# Side-chain replacements in a minibinder against a Pseudomonas DUF3757 protein

The starting design is a 63-residue helical minibinder that rests its third, fourth and fifth helices on strands and loops of its target, a Pseudomonas DUF3757 domain-containing protein.

Target sequence: MNNPWRITGTVALLILLSAPAYAELATIKHGDKWSSDQKESDHDFRCPSNQVLVGRKHSGDENADTNFLCATVFQKETLKTFNETKQNVGTWTYASCPEPKIMTGRGRSGDEEEPYWIYCSEVRDVWGHALVPTWTSDKEGKESDHEAVCEKNQVLAGMRLSGDENGQTFYYCAELY

Starting binder: QDPAFYAQLEVAAADTTPENARKLVALATTKEHLVEAIKVVGRRAHGNPGLREVADEIRRRLQ

In silico complex, binder last:
């Protein structure tokens, strides 16, 4: 008998041997509104404190607006983000946040041939462990005319931007465990 | 505990191929096993149709 489900006394090492809890799928609560307008060729957007990125839309060229949708992460309680990093992403290059991070922002300075950057953060559970992003689905659309939002309980973990308004933009959506 | 599952979990974490992922899922018998499996398989599923298929199977079993 090596895995008692309850501790029933002081016996047996067993404070250390209680039945393991498993992580459950985190739920994602989308914000009510898209962000204010951001100029595609000149923005540096971050989601509000402790929120994560779940969507982007853009219509037009680099002089037109792009907008972002953010969300909170819930697993037993509303969770927090930690250890934000910024990384540059080349045009035509797939980029994902380094595990265990997911996207919390995006920025760009210049036309469609210039690199953009993404902000990546980890979300920690109530025990202080980073949730693990698991790739669930991809979204795609024409750069100059699309609205992409991850499905229920998914967040953006990476993207690929062609830089050309006639090309395709791809998004990686992940569940968090 | 199921030592066979956890031994294969270590193998699949170190070398995440569709074959190793399938062996892992075949040994999974609890929700805890499936959660550990999706964390190993799902993090590498982008761009890999074989891993994506396995991850989708894990998700169906977690439903």
């Amino acid at each position: 008998m090596n895995n008692p489900w309850r501790i029933t006394g002081t016996v047996a090492l067993l404070i250390l041997l209680s039945a393991p809890a498993y992580a459950e799928l985190a739920t994602i609560k989308h914000g009510d509104k898209w962000s204010s307008d951001q100029k595609e060729s000149d923005h540096d957007f971050r989601c509000p404190s402790n929120q994560v990125l779940v969507g982007r839309k853009h219509s037009g060229d680099e002089n037109a607006d792009t907008n972002f949708l953010c969300a909170t992460v819930f697993q037993k309680e509303t969770l927090k983000t930690f250890n934000e990093t910024k990384q540059n992403v080349g045009t035509w290059t797939y980029a994902s946040c380094p595990e265990p991070k997911i996207m919390t922002g995006r920025g760009r300075s210049g036309d469609e041939e210039e690199p953009y950057w993404i902000y990546c953060s980890e979300v920690r559970d109530v025990w202080g462990h980073a949730l693990v992003p698991t790739w669930t689905s991809d979204k795609e659309g024409k750069e100059s005319d699309h609205e992409a939002v991850c499905e229920k309980n998914q967040v953006l973990a990476g993207m690929r931007l062609s830089g050309d308004e006639n090309g395709q933009t791809f998004y990686y959506c992940a569940e968090l465990y | 505990q199921d030592p066979a599952f956890y031994a294969q979990l270590e193998v699949a974490a170190a070398d995440t191929t569709p074959e190793n992922a399938r062996k892992l899922v075949a040994l999974a018998t609890t929700k805890e096993h499936l959660v550990e499996a999706i964390k190993v398989v799902g993090r590498r599923a982008h761009g890999n149709p074989g891993l994506r298929e396995v991850a989708d199977e894990i998700r169906r079993r977690l439903q």

Binder V35, I38, K39 and L62 gather around target Y177, while binder H46 lies against target Y94, W135 and Y172. Binder R43, R52 and R59 form salt bridges with target E99, D138 and E175, respectively.

All structures and binding effects here are computed, not measured. Each mutant is compared with the parent, meaning the best design so far.

## K39R + G47T

Binder K39 packs against target V132 and Y177; G47 has no steady partner. The modelled interaction gets stronger, and this becomes the parent.

R39 keeps that packing and adds a hydrogen bond to the target Y177 backbone, while T47 makes no steady contact. As the pose shifts, binder R44 pairs with target E99, binder A45 meets target W135, and binder H46 hydrogen-bonds to target S96. Arginine's reach may help, though either replacement could drive the shift.

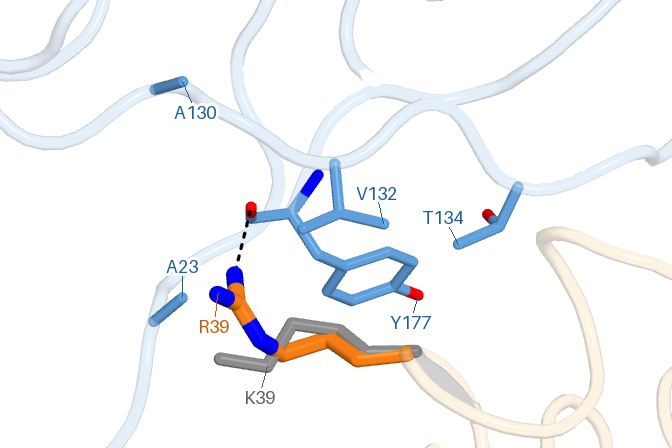
K39R near target V132 and Y177, with the old side chain gray, the new one orange and target residues blue. The close-ups each come from a single predicted structure, whose polar contacts are dashed; the text goes by what most predictions agree on, which may be fewer bonds.

## R52K + R59A

Binder R52 touches target W135 and pairs with D138. Binder R59 pairs with target E175, packs on T136 and hydrogen-bonds to the T134 and W135 backbone. This mutant ranks far lower, with no reliable pose. Alanine cannot supply those polar contacts, and lysine may imitate arginine poorly.

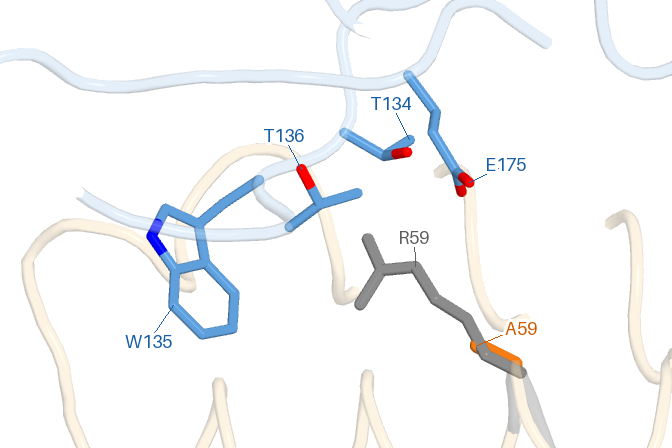
R59A overlaid on the parent's pose, near target T134, W135, T136 and E175.

## G42P + R43K

Binder G42, in a loop, makes a backbone-to-backbone hydrogen bond with target W135, and binder R43 pairs with target E99. The pair is expected to hurt badly, and no convincing complex emerges. Proline lacks an amide hydrogen and restricts the backbone, making it the likelier culprit.

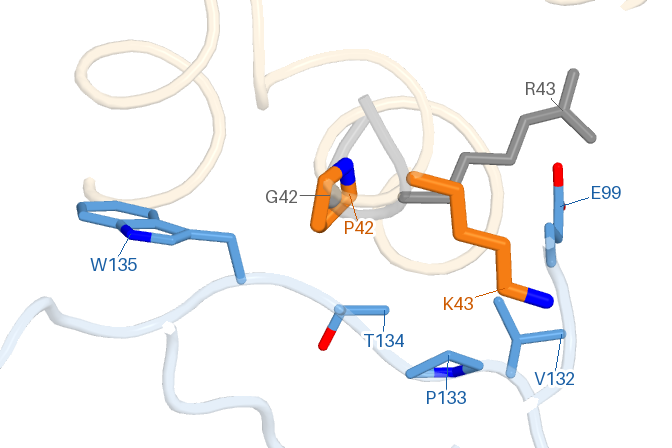
G42P and R43K overlaid on the parent's pose, near target E99, P133 and W135.

## E32L + V35W + R52H

Binder E32 lies on target Y22, binder V35 on target A23 and Y177, and binder R52 on target W135 and D138. The modelled interaction gets much weaker, leaving the placement uncertain. Tryptophan may overfill valine's space, and the shorter, mostly neutral histidine probably cannot sustain the salt bridge.

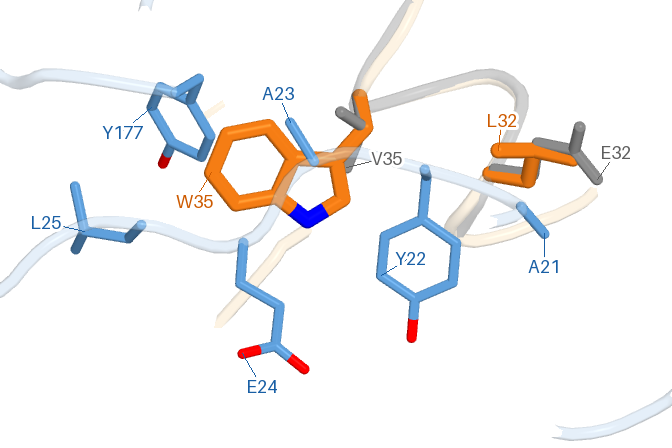
E32L and V35W overlaid on the parent's pose, near target Y22, A23 and Y177.

## E36L + G42W

Binder E36 only grazes target A21, while binder G42 holds the backbone of target W135. The mutant falls far below the parent and has no dependable pose. A bulky ring where the backbones meet could force them apart, although L36 is not tested alone.

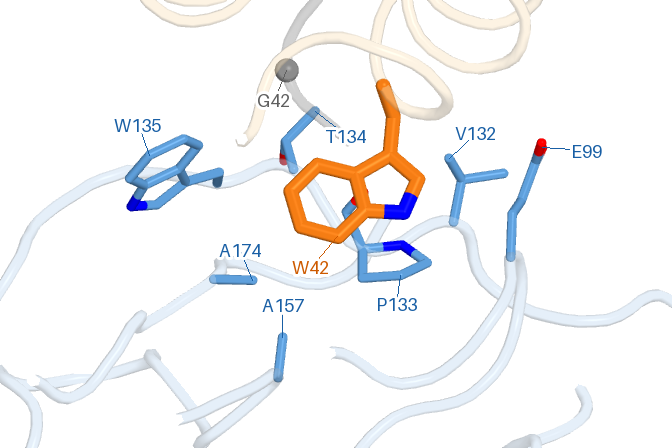
G42W near target V132, P133, T134 and W135.

## I38R + R39L

Binder I38 packs against target T134 and Y177; binder R39 covers target V132 and Y177 and bonds to the latter's backbone. Predicted binding is much weaker, without a settled pose. Plausibly, R38 puts charge into a snug contact while L39 gives up a hydrogen-bond donor.

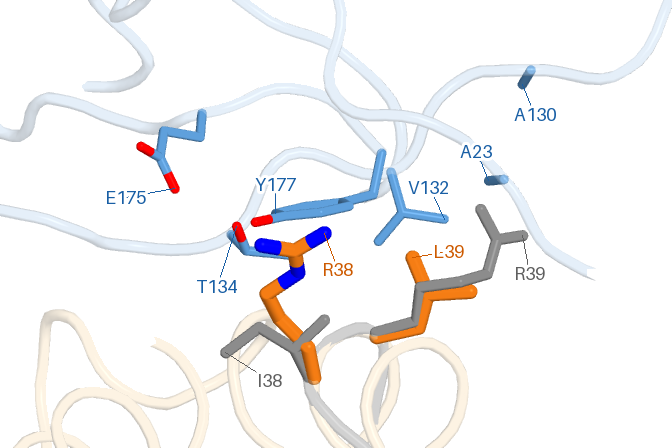
I38R and R39L overlaid on the parent's pose, near target V132, T134 and Y177.

## E32M + I38V

Binder E32 rests on target Y22, and binder I38 on target T134 and Y177. The mutant ranks far lower and cannot be placed confidently. Valine is just one carbon smaller, so the fit may be exacting, or losing E32 may matter.

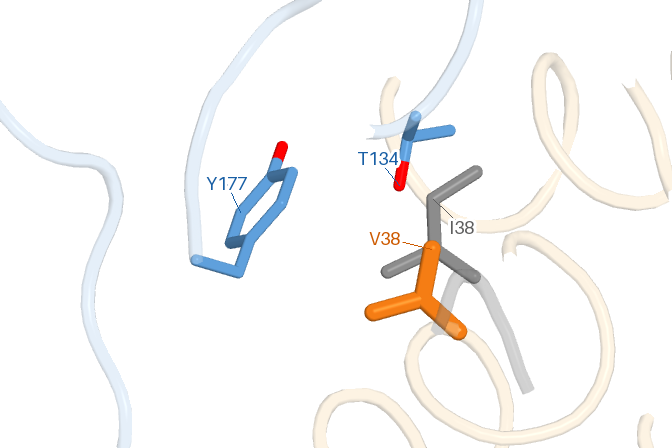
I38V beside target T134 and Y177.

## R39V + R43E

Binder R39 contacts target V132 and Y177, and binder R43 pairs with target E99. These replacements are expected to hurt severely, and no clear pose results. Valine has little of arginine's reach, and glutamate probably repels target E99.

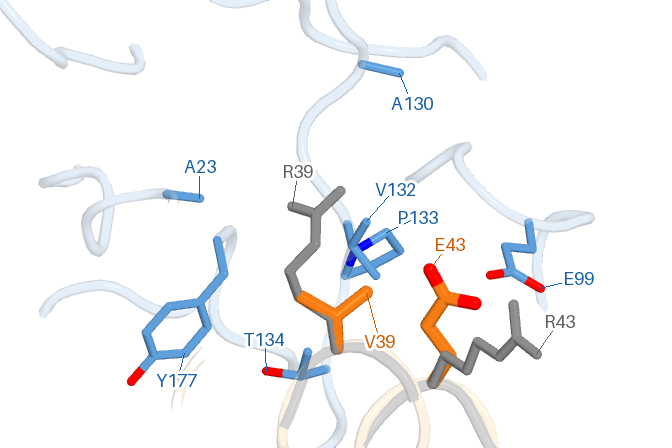
R39V and R43E overlaid on the parent's pose, near target E99, V132 and Y177.

## R43I + V54I

Binder R43 has its salt bridge with target E99, whereas binder V54 has no lasting target contact. The mutant ranks higher and takes over as parent.

I43 packs on target E99, V132 and P133, and binder R59 gains a hydrogen bond to target T134. Nonpolar packing seems to suit this spot, perhaps because binder R44 already pairs with target E99. I54 stays off the interface but could contribute indirectly.

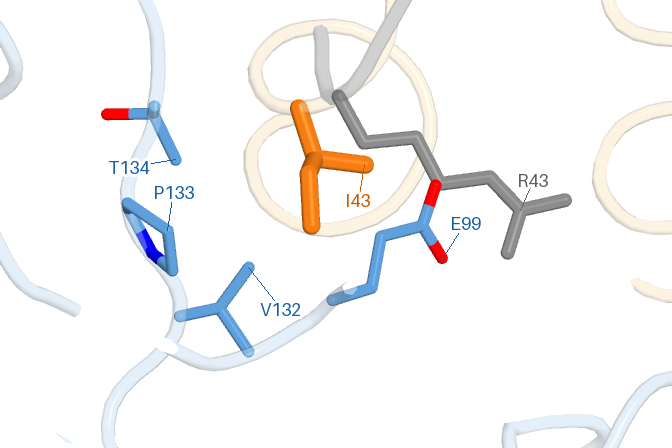
R43I near target E99, V132 and P133.

## R39K + H46R

Binder R39 packs on target V132 and Y177. Binder H46 hydrogen-bonds to target S96 and lies against W135 and Y172. The modelled interaction weakens sharply.

K39 retains its packing, and R46 meets target Y94, W135 and Y172 but loses S96. In the shifted pose, binder V35 gains target Y177 and binder A45 leaves target W135. A long, charged residue may suit the aromatic cluster poorly, but the contacts don't fully explain the drop.

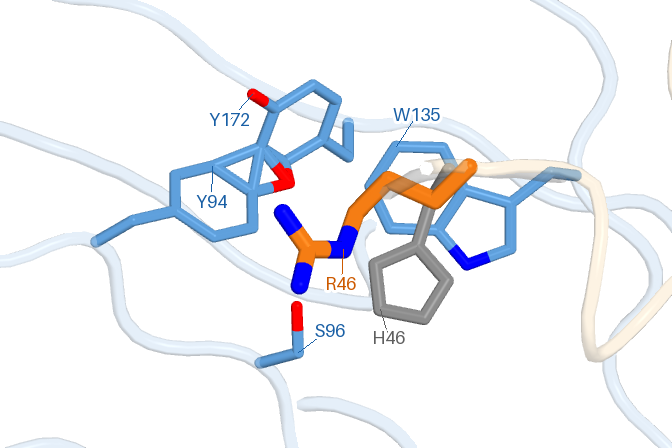
H46R among target Y94, S96, W135 and Y172.

## E32A + R59T

Binder E32 now hydrogen-bonds to target Y22, and binder R59 engages target T134, W135, T136 and E175. A much lower rank follows, with no trustworthy pose. Both replacements shorten polar side chains, and threonine is unlikely to reach across to target E175.

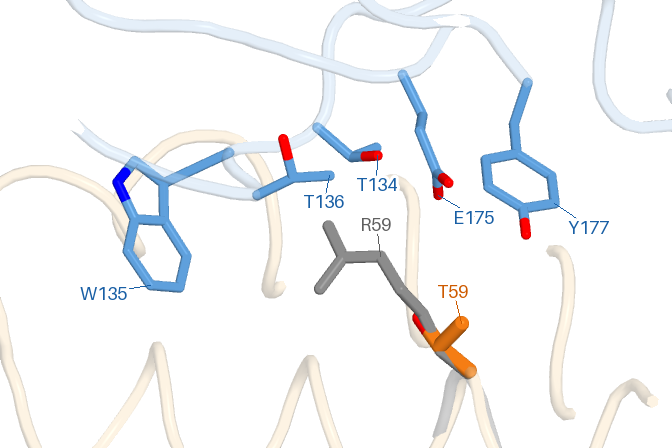
R59T overlaid on the parent's pose, near target T134, T136 and E175.

## A14F + E36F + L62A

Binder A14 brushes target R6, binder E36 has no steady partner, and binder L62 packs on target Y177. The modelled interaction is about unchanged, so the parent stays.

F14 meets target W5, F36 covers target L17 through P20, and A62 loses contact. The pose shifts: binder V40 and I43 reach target L16, binder V35 gains target Y177, and binder R59 loses its bond to the target T134 backbone. Gains and losses may cancel.

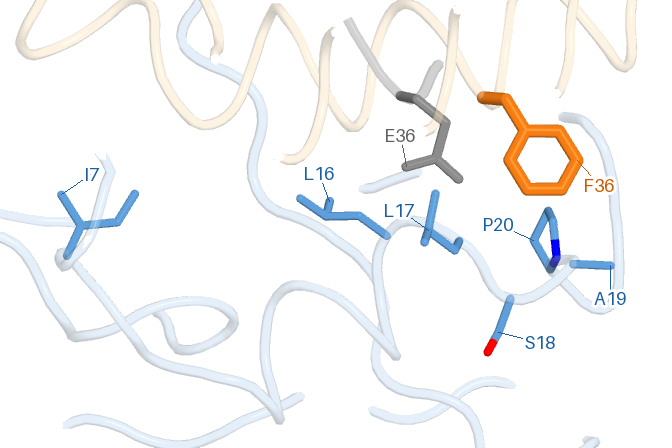
E36F near target L17, S18, A19 and P20.

## R39Q + R44V

Binder R39 lies on target V132 and Y177, and binder R44 pairs with target E99. This combination is expected to hurt greatly, leaving the pose unresolved. Two positive charges go, including the remaining salt-bridge partner of target E99, which may explain it.

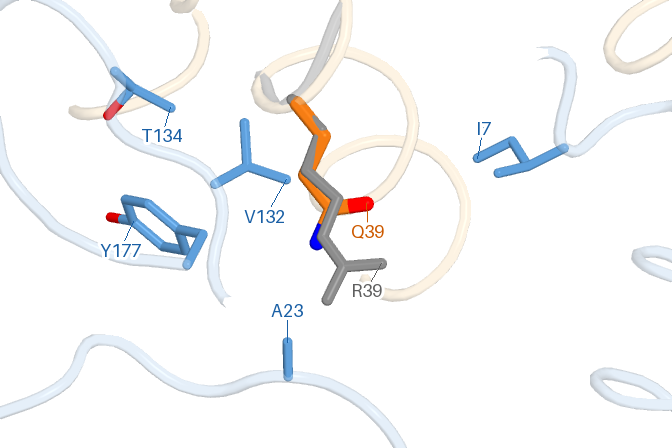
R39Q overlaid on the parent's pose, near target V132 and Y177.

## V40A + H46V + D56R

Binder V40 has no steady contact, binder H46 touches target S96, W135 and Y172, and binder D56 skims target W135. The modelled interaction strengthens, and all three are carried forward.

V46 sits against target Y94, W135 and Y172, R56 packs on target W135, and A40 remains off the interface. With the pose shifting, binder T47 gains target Y94 and binder V35 gains target Y177. Binder I43 leaves target E99 and V132, and binder R59 loses the target T134 backbone. Compact valine and long arginine probably both complement the aromatic surface, though their shares cannot be separated.

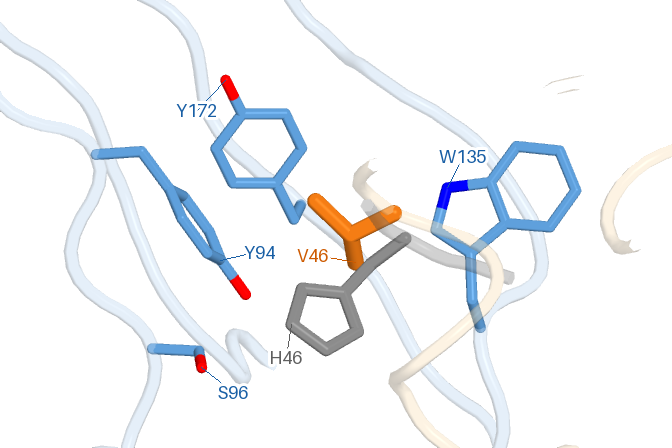
H46V among target Y94, S96, W135 and Y172.

## Y6H + R44L + A55L

Binder Y6 has no regular target contact, binder R44 pairs with target E99, and binder A55 barely reaches target W135. The mutant ranks far lower, with no credible placement. Losing the salt bridge or crowding the tryptophan could be responsible.

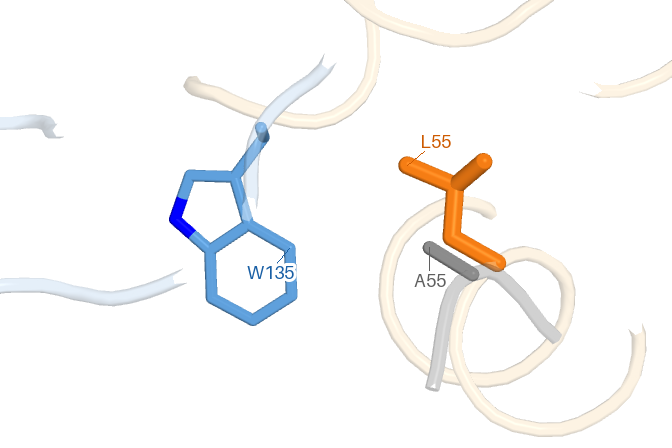
A55L beside target W135.

## I38T + R59E

Binder I38 packs on target T134 and Y177, while binder R59 packs on target T136 and pairs with E175. The modelled interaction gets far weaker and lacks a defined pose. Threonine offers less nonpolar surface, and glutamate likely repels target E175.

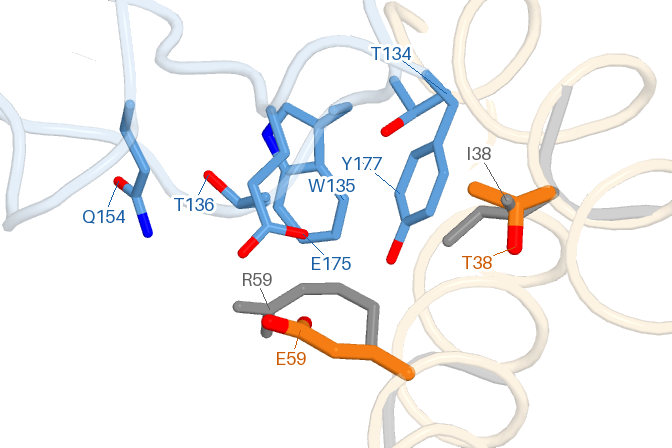
I38T and R59E overlaid on the parent's pose, near target T134, E175 and Y177.

## What this target wants

The best design carries K39R + V40A + R43I + H46V + G47T + V54I + D56R. It ranks far above the start, with a confidently predicted interface.

Final binder: QDPAFYAQLEVAAADTTPENARKLVALATTKEHLVEAIRAVGIRAVTNPGLREIAREIRRRLQ

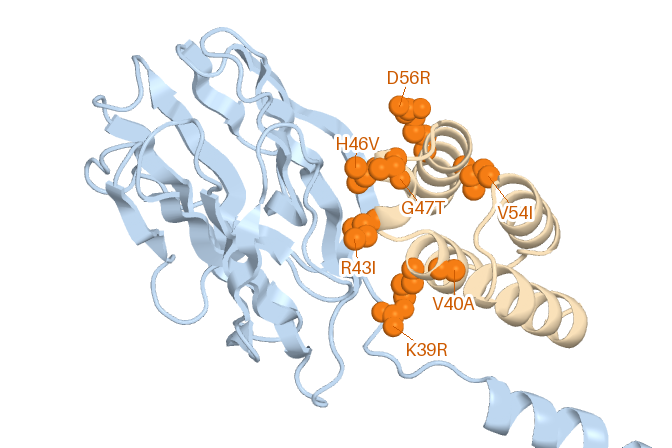
The final complex, target pale blue and binder pale orange, with changed side chains as orange spheres.

The predictions favor covering two aromatic sites. Target Y177 takes binder V35, I38 and L62, plus R39 for packing and a backbone hydrogen bond. Target Y94, W135 and Y172 take compact binder V46, flanked by A45, T47 and R56. Between these sites, binder G42 pairs with the target W135 backbone and nonpolar binder I43 rests on target P133. Binder arginines 44, 52 and 59 meet target E99, D138 and E175.

Since replacements always come in groups, the warnings are inferences. The predictions argue against proline or bulk at binder position 42, smaller or polar residues at 38, arginine at 46, glutamate facing the target's acids, and giving up the arginines at 39, 44, 52 and 59.